Designing a nanobody against an ABC transporter substrate-binding protein

Target, an ABC transporter substrate-binding protein from Gammaproteobacteria: SDLLLMTTLIDPRHMLVLGPNCLFQEVLDEYGIVNAWQGETNFWGSTAVSIDRLAMYKEADVICFDHGNSTDMNALMATPLWQAMPFVRAGRFHR

Starting nanobody, numbered sequentially like the target: EVQLVESGGGLVQAGGSLRLSCVASGIFSSIPNMAWYRQPPGNERDWVATIIGEELFYADSVKGRFTVSRDNAKNTLYLQMNSLEPEDTATYYCWDYLRFIWGQGTLVTVSS

Structure prediction before any mutation:
């Protein structure tokens, strides 16, 4: 099964992560896609995390949902720190 | 399904205050993960503030002046805006991170 980390940007330093209990997981299960998030989540299956925590997800594809944060996301993606993320260097980041 | 309706916008002089509301209605309409965005005239939407569960995040331009709160019993998100400046003029929208939906917006005009 493919591993997927589902995210959206909150502010320049934090992302919301959708874990295995999120509303979308039953659809993903039908396609054999495993949610890569193994940490704590709130009751609704999500959690806010600092962006540096994402560096430990070396083997997952990472999706970031865009909903109007394009300026902040573009600025983040231009930083050397972002460009050094394992999933970015492996070509596994999807916007 | 769930709908978001913003209200509380209007015309206010610089230095004034407004409180915006975003009411979620429909079946299972809780709003644990929400944001406020604003769209100044002729510009793109800018992030204002976010609440994720009990954690609060604010854009630098509004820190100390704006406060987000939520009344879970009423499924209502609030934005208290103090010390308003003409640069705060915009249509304000709420965003639901759980359902990926926007409200229709409420216009705030701050005159000098």
């Amino acid at each position: 099964s493919d591993l997927l980390l589902m995210t959206t940007l909150i502010d320049p330093r934090h992302m919301l992560v959708l874990g295995p209990n999120c509303l979308f997981q039953e659809v993903l299960d039908e396609y054999g896609i495993v949610n890569a998030w193994q940490g704590e989540t709130n009751f609704w299956g999500s959690t806010a995390v600092s962006i540096d925590r994402l560096a430990m997800y070396k083997e997952a594809d990472v999706i970031c949902f865009d909903h109007g944060n394009s300026t902040d996301m573009n600025a983040l993606m231009a930083t050397p720190l972002w460009q050094a993320m394992p999933f970015v260097r492996a070509g596994r980041f999807h916007r | 399904e769930v709908q978001l309706v913003e209200s509380g916008g209007g015309l206010v002089q610089a230095g004034g205050s407004l409180r915006l509301s975003c009411v979620a209605s429909g079946i299972f309409s809780s709003i644990p993960n929400m944001a406020w965005y604003r769209q100044p005239p002729g510009n793109e939407r800018d992030w204002v503030a976010t609440i994720i569960g009990e954690e609060l995040f604010y854009a630098d331009s509004v820190k100390g002046r704006f406060t987000v709160s939520r009344d879970n019993a009423k499924n209502t998100l609030y934005l208290q805006m103090n010390s308003l400046e003409p640069e705060d003029t915009a249509t304000y929208y709420c965003w639901d991170y759980l359902r990926f939906i926007w409200g229709q917006g409420t216009l705030v005009t701050v005159s000098s």

Every structure and every verdict on binding here comes from computation, not measurement.

Trial 1. The binder receives Pro32Leu and Asn33Asp in CDR1 and Phe57Asn in CDR2. Pro32 rests on the target's Trp44, Asn33 hydrogen-bonds to its Ser46, and Phe57 covers its Ile10, His14 and Ala48. The variant is predicted to bind far more weakly and cannot be placed reliably. Losing the aromatic cover over Ile10 may contribute.

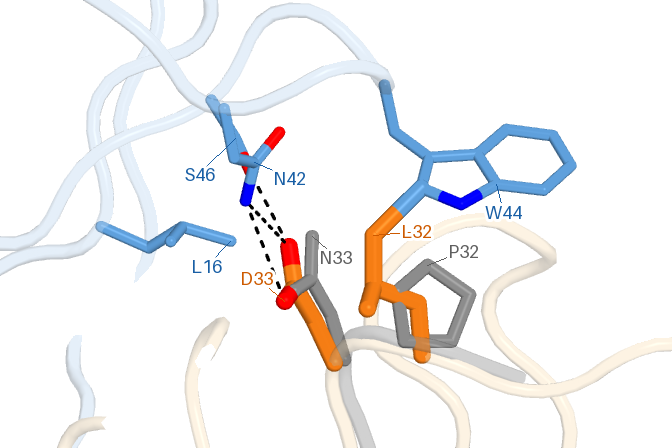
Asn33Asp and Pro32Leu near the target's Asn42, Trp44 and Ser46, with old side chains gray, new ones orange and target residues blue. Dashes in these pictures mark polar contacts in a single prediction; a bond that most other predictions lack is treated as absent in the text.

Trial 2. Gly53Asp and Glu55Arg alter CDR2, and Leu98Val alters CDR3. Gly53 has no lasting partner, Glu55 grazes the target's Ala48, and Leu98 touches its Leu23 and Trp44. The set is predicted to be advantageous and becomes the baseline. Asp53 hydrogen-bonds to the target's Asn42 and Arg55 to its Ala48 backbone, while Val98 keeps leucine's partners. The added polar bonds plausibly help, though no swap is tested alone.

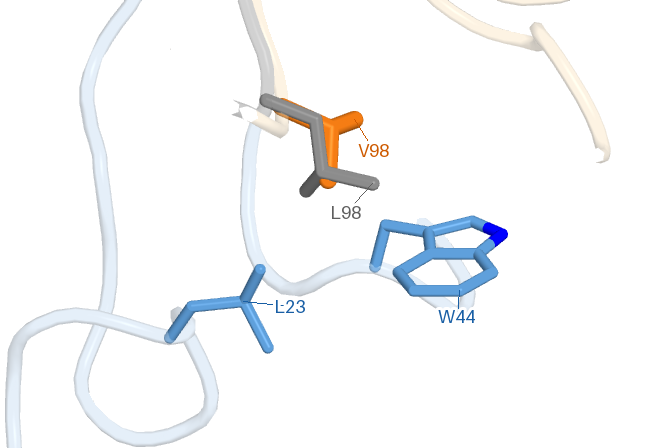
Leu98Val beside the target's Leu23 and Trp44.

Trial 3. Ser30Leu and Asn33Gln change CDR1, where Ser30 now hydrogen-bonds to the target's Trp44 and Asn33 to its Asn42 and Ser46. This design is predicted to bind better, and both swaps carry forward. Leu30 finds no stable contact, but the longer Gln33 keeps asparagine's bonds and also reaches Trp44, which may offset the loss.

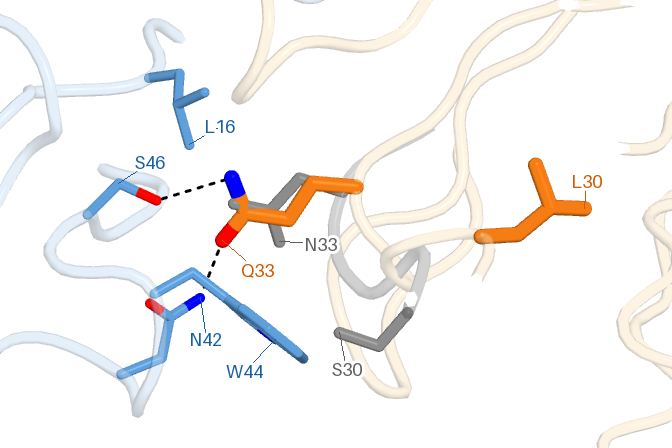
Asn33Gln and Ser30Leu near the target's Asn42, Trp44 and Ser46.

Trial 4. CDR1 takes Leu30Asn, Ile31Val, Pro32Asp and Gln33Asn. Leu30 has no regular partner, the other three touch the target's Trp44, and Gln33 also bonds to its Asn42 and Ser46. Predicted to bind more tightly, this becomes the baseline. Asn30 and Asp32 lie against Trp44, with Asp32 hydrogen-bonding to it, while Val31 loses contact and Asn33 holds only Asn42. The binder's Phe28 now meets the target's Leu23 and Trp44, and its Tyr97 bonds to the target's Leu9 backbone. The whole loop seems to settle better around the tryptophan.

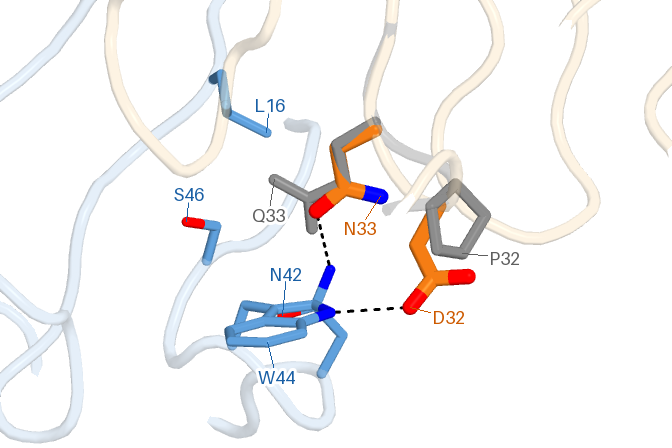
Gln33Asn and Pro32Asp near the target's Asn42, Trp44 and Ser46.

Trial 5. Ile52Leu and Phe57Trp reshape CDR2. Ile52 sits against the target's Leu16 and Ala48, and Phe57 against its Ile10 and His14. The pair is predicted to be severely damaging. Leu52 leaves Leu16 and Trp57 leaves Ile10. The binder's Asp60 gains a salt bridge to the target's Arg13, but its Phe28 disengages, suggesting that the new shapes shift the whole nanobody.

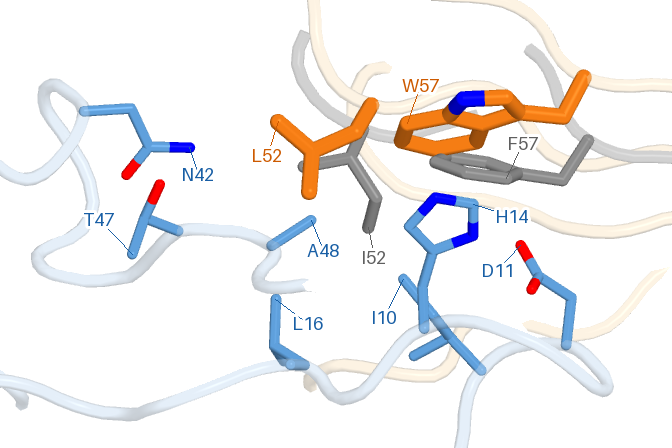
Ile52Leu and Phe57Trp near the target's Ile10, His14, Leu16 and Ala48.

Trial 6. The swaps are Asn30Tyr, Thr50Met, Val98Phe and Arg99Val. On the target, Asn30 touches Trp44, Thr50 touches Ile10, Val98 meets Leu23 and Trp44, and Arg99 brushes Phe24. The result is predicted to bind much worse, with no dependable placement. Three contacting side chains grow at once, so crowding is plausible.

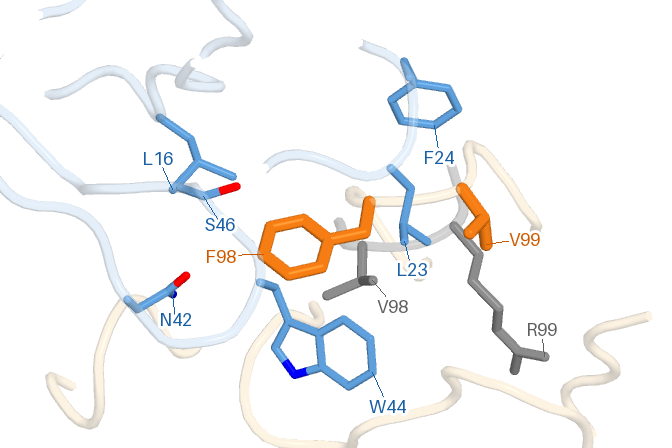
Val98Phe and Arg99Val, overlaid on the baseline's pose, near the target's Leu23, Phe24 and Trp44.

Trial 7. Thr50Tyr and Phe57Trp replace two CDR2 residues that share the target's Ile10, with Phe57 also reaching its His14. Together they are predicted to be highly damaging, and the binding mode becomes uncertain. The space around Ile10 may not accommodate two enlarged side chains.

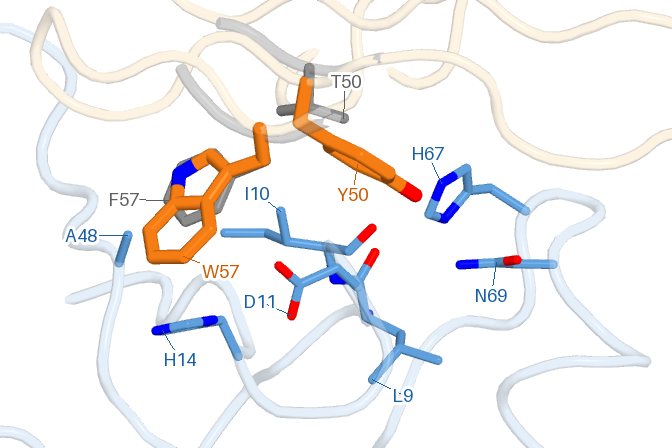
Phe57Trp and Thr50Tyr, overlaid on the baseline's pose, near the target's Ile10 and His14.

Trial 8. Phe28Met, Asp53Ala and Phe100Gln span all three loops. Phe28 contacts the target's Leu23 and Trp44, Asp53 bonds to its Asn42, and Phe100 nestles among its Thr8, Leu18, Phe24 and Phe65. This variant is predicted to bind far more weakly, and no convincing complex emerges. Polar glutamine probably suits that greasy patch poorly, and alanine's side chain cannot hydrogen-bond.

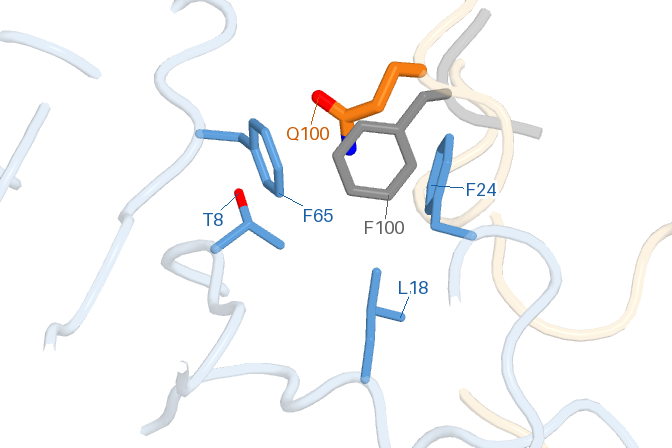
Phe100Gln among the target's Thr8, Leu18, Phe24 and Phe65.

Trial 9. The binder takes Phe28Leu, Asn30Val, Arg55Lys and Trp95Tyr. Phe28 and Asn30 share the target's Trp44, Phe28 also reaches its Leu23, Arg55 bonds to its Ala48 backbone, and Trp95 leans on its His67. The combination is predicted to bind much worse. Val30 and Tyr95 keep their partners, but Leu28 misses Leu23, Lys55 only skims Ala48, and the binder's Tyr97 loses its backbone bond. Keeping the charge at 55 apparently does not preserve arginine's bonding geometry.

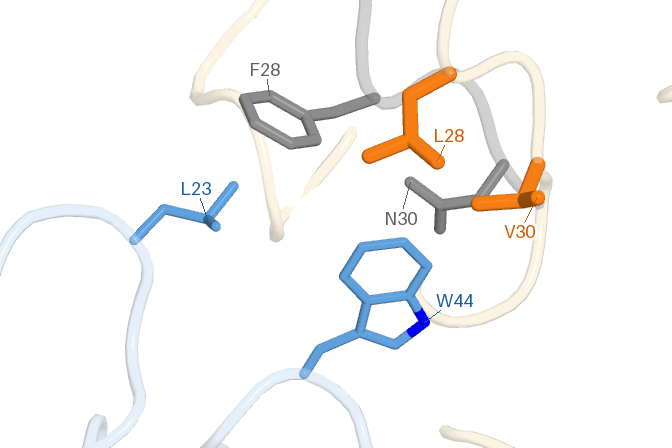
Phe28Leu and Asn30Val beside the target's Leu23 and Trp44.

Trial 10. Ile52Val is paired with Tyr97Arg. Ile52 touches the target's Leu16 and Ala48, while Tyr97 lies among its Thr8, Leu16 and His67 and bonds to its Leu9 backbone. The swaps are predicted to be strongly damaging, leaving the pose unresolved. Both could weaken the packing around Leu16, one by shrinking and the other by exchanging a ring for a charge.

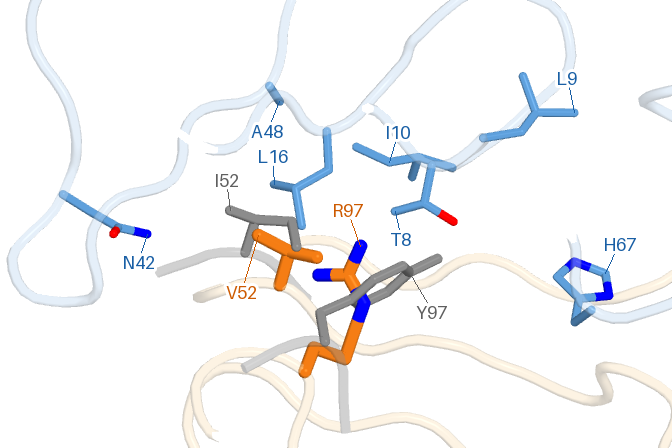
Tyr97Arg and Ile52Val near the target's Thr8, Leu9, Leu16 and His67.

Trial 11. Arg55Met, Phe57Trp, Tyr97Val and Val98Thr come together. On the target, Arg55 holds the Ala48 backbone, Phe57 covers Ile10 and His14, Tyr97 bonds to Leu9, and Val98 meets Leu23 and Trp44. The design is predicted to bind far worse and lacks a trustworthy pose. Methionine and valine side chains cannot supply either hydrogen bond, which may be part of the cost.

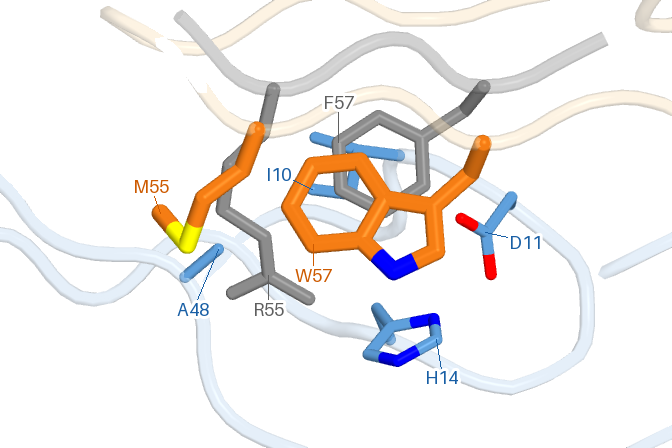
Phe57Trp and Arg55Met near the target's Ile10, His14 and Ala48.

Trial 12. This trial combines Phe28Tyr, Asp53Leu, Tyr97Trp and Phe100Leu. Their main target partners beforehand are, respectively, Leu23 and Trp44, Asn42, Leu9 and Leu16, and Phe24 and Phe65. The variant is predicted to bind much more weakly, with no clear docking position. Leucine cannot replace aspartate's bond, and the altered ring positions may fit less snugly.

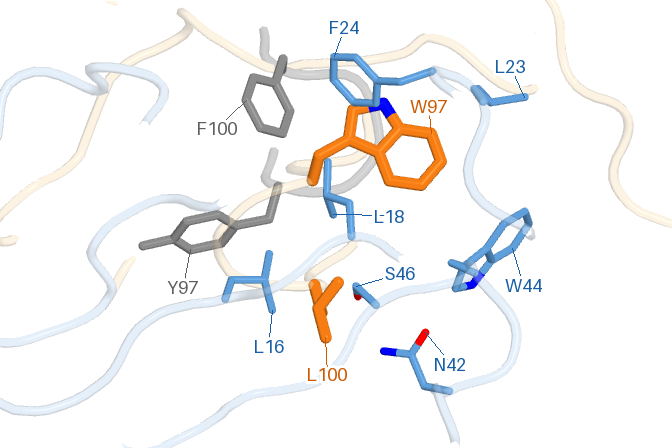
Tyr97Trp and Phe100Leu near the target's Leu16, Leu18 and Phe24.

Trial 13. CDR3 receives Trp95Ile, Tyr97Trp and Arg99Pro. Trp95 and Tyr97 both touch the target's His67, Tyr97 also bonds to its Leu9, and Arg99 lightly meets its Phe24. These are predicted to be very damaging, and the complex is poorly defined. A ring beside His67 and the tyrosine hydroxyl both disappear, and proline may distort the loop.

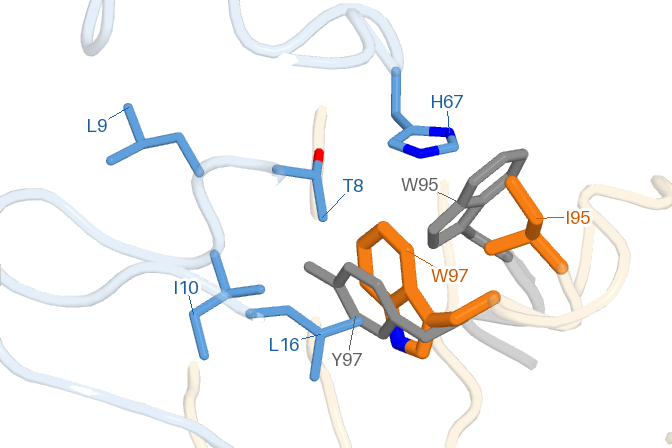
Tyr97Trp and Trp95Ile near the target's Leu9, Leu16 and His67.

Trial 14. The swaps are Asp32Ala, Arg55Ala and Val98Leu. Asp32 bonds to the target's Trp44, Arg55 bonds to its Ala48 backbone, and Val98 touches its Leu23 and Trp44. This version is predicted to bind worse. Ala32 and Leu98 touch only Trp44, and Ala55 has no persistent contact. The binder's Phe28 also disengages and its Asp53 loses the bond to the target's Asn42. Asn33 regains its bond to the target's Ser46, which seems too little to compensate.

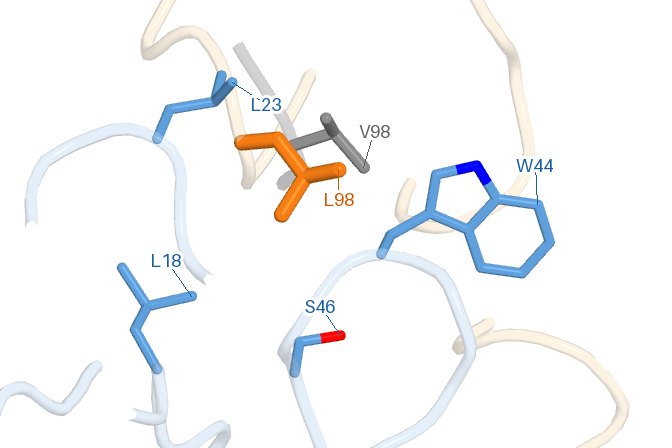
Val98Leu near the target's Leu23 and Trp44.

Trial 15. Thr50Tyr, Asp53Thr, Phe57Val and Trp95Gln are introduced. Thr50 and Phe57 flank the target's Ile10, Asp53 bonds to its Asn42, and Trp95 rests on its His67. The outcome is a design predicted to bind far more weakly, with its position in doubt. Moving the ring from 57 to 50 may not restore the cover over Ile10, though the other swaps could matter as much.

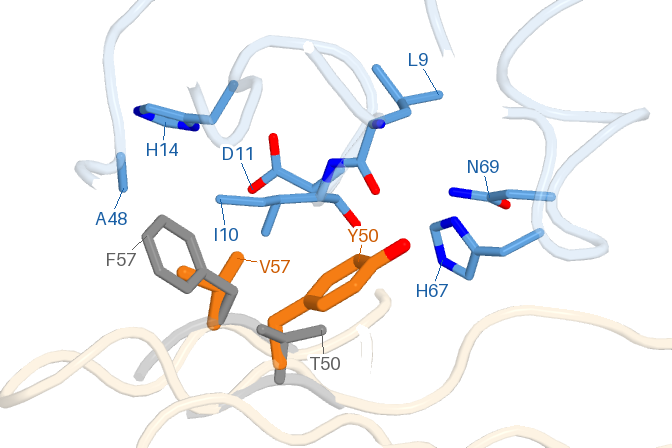
Phe57Val and Thr50Tyr, overlaid on the baseline's pose, near the target's Ile10 and His14.

Trial 16. Trp95Phe and Tyr97Arg change two CDR3 rings that contact the target's His67, with Tyr97 also holding its Leu9 backbone. The pair is predicted to bind much worse and yields no credible pose. As in trial 10, arginine may substitute poorly for tyrosine, though the smaller ring at 95 could share the blame.

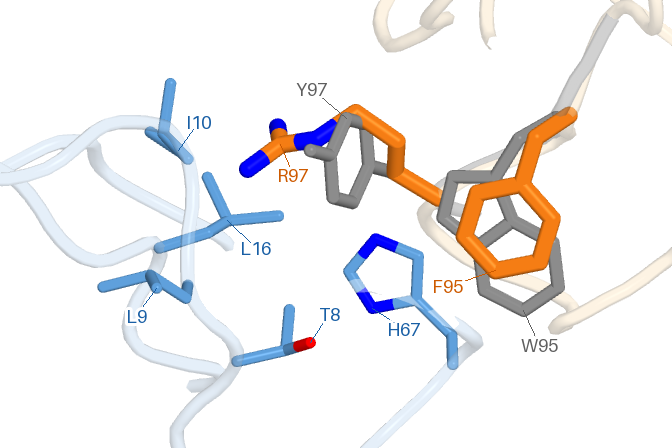
Tyr97Arg and Trp95Phe, overlaid on the baseline's pose, near the target's Leu9, Leu16 and His67.

Trial 17. The binder takes Ile52Leu, Asp53Val, Arg55Val and Val98Pro. On the target, Ile52 touches Leu16 and Ala48, Asp53 and Arg55 bond to Asn42 and Ala48, and Val98 meets Leu23 and Trp44. The set is predicted to be severely damaging, and no reliable arrangement appears. The valines remove the polar groups added in trial 2, a likely contributor.

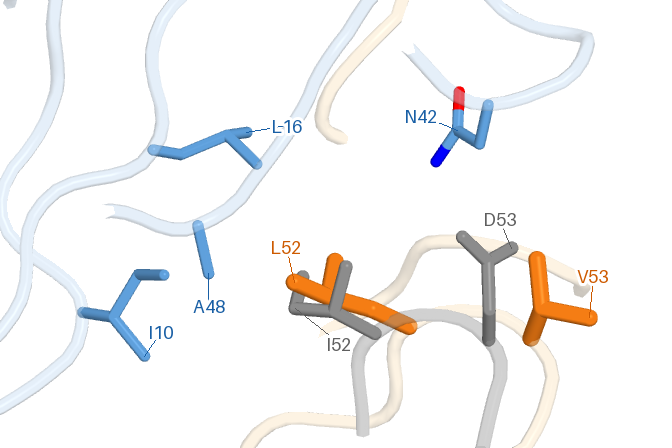
Ile52Leu and Asp53Val near the target's Leu16, Asn42 and Ala48.

Trial 18. Phe28Trp, Asp32Ile and Arg55Tyr are combined. Phe28 lies against the target's Leu23 and Trp44, Asp32 bonds to that tryptophan, and Arg55 bonds to the target's Ala48 backbone. The variant is predicted to bind far worse. Trp28 keeps phenylalanine's partners, but Ile32 touches Trp44 without bonding and Tyr55 makes no stable contact. The binder's Tyr97 also loses its backbone bond, so missing hydrogen bonds offer a plausible explanation.

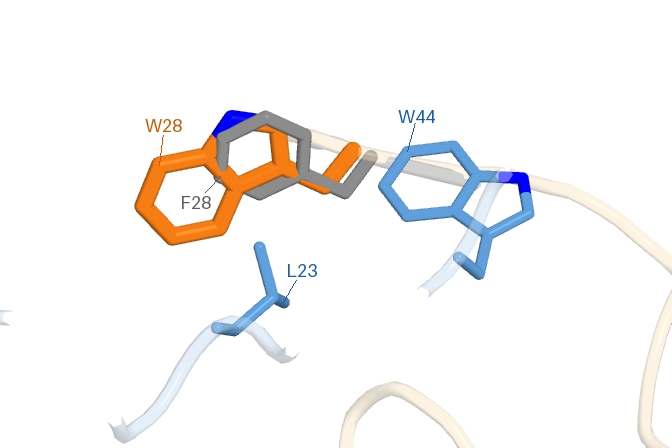
Phe28Trp beside the target's Leu23 and Trp44.

The best design overall is the baseline from trial 4, predicted to bind far better than the start and modelled with a confident interface. It carries Ser30Asn, Ile31Val, Pro32Asp, Gly53Asp, Glu55Arg and Leu98Val.

Final nanobody: EVQLVESGGGLVQAGGSLRLSCVASGIFSNVDNMAWYRQPPGNERDWVATIIDERLFYADSVKGRFTVSRDNAKNTLYLQMNSLEPEDTATYYCWDYVRFIWGQGTLVTVSS

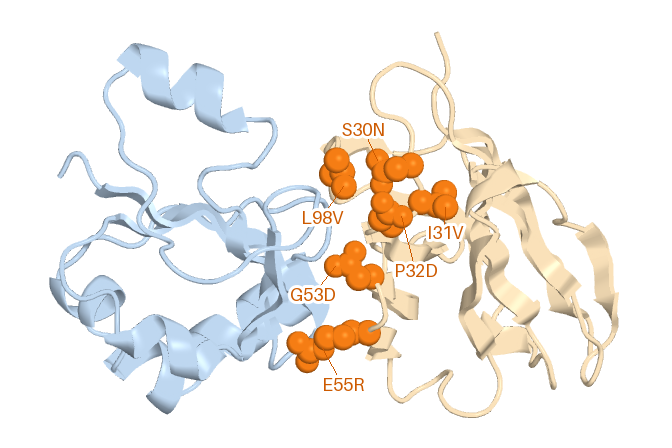
The final complex, with the target pale blue, the binder pale orange and side chains that differ from the start as orange spheres.

Because swaps always come in groups, preferences at single positions are inferences. The predictions favor keeping the binder's aromatic residues: Phe28 against the target's Leu23 and Trp44, Phe57 over its Ile10, Trp95 on its His67, Tyr97 beside its Leu16 and bonded to its Leu9 backbone, and Phe100 in its Leu18, Phe24 and Phe65 patch. The binder's framework residues Tyr37 and Trp102, never varied, also contact His67. Compact, branched side chains appear to suit binder positions 50, 52 and 98, namely threonine, isoleucine and valine.

Around this packing, the predictions favor hydrogen bonds from the binder's Asp32 to the target's Trp44, from Asn33 and Asp53 to its Asn42, and from Arg55 to its Ala48 backbone. They disfavor designs that make these polar positions hydrophobic, add bulk around the target's Ile10, or replace the interface rings, even with other aromatics.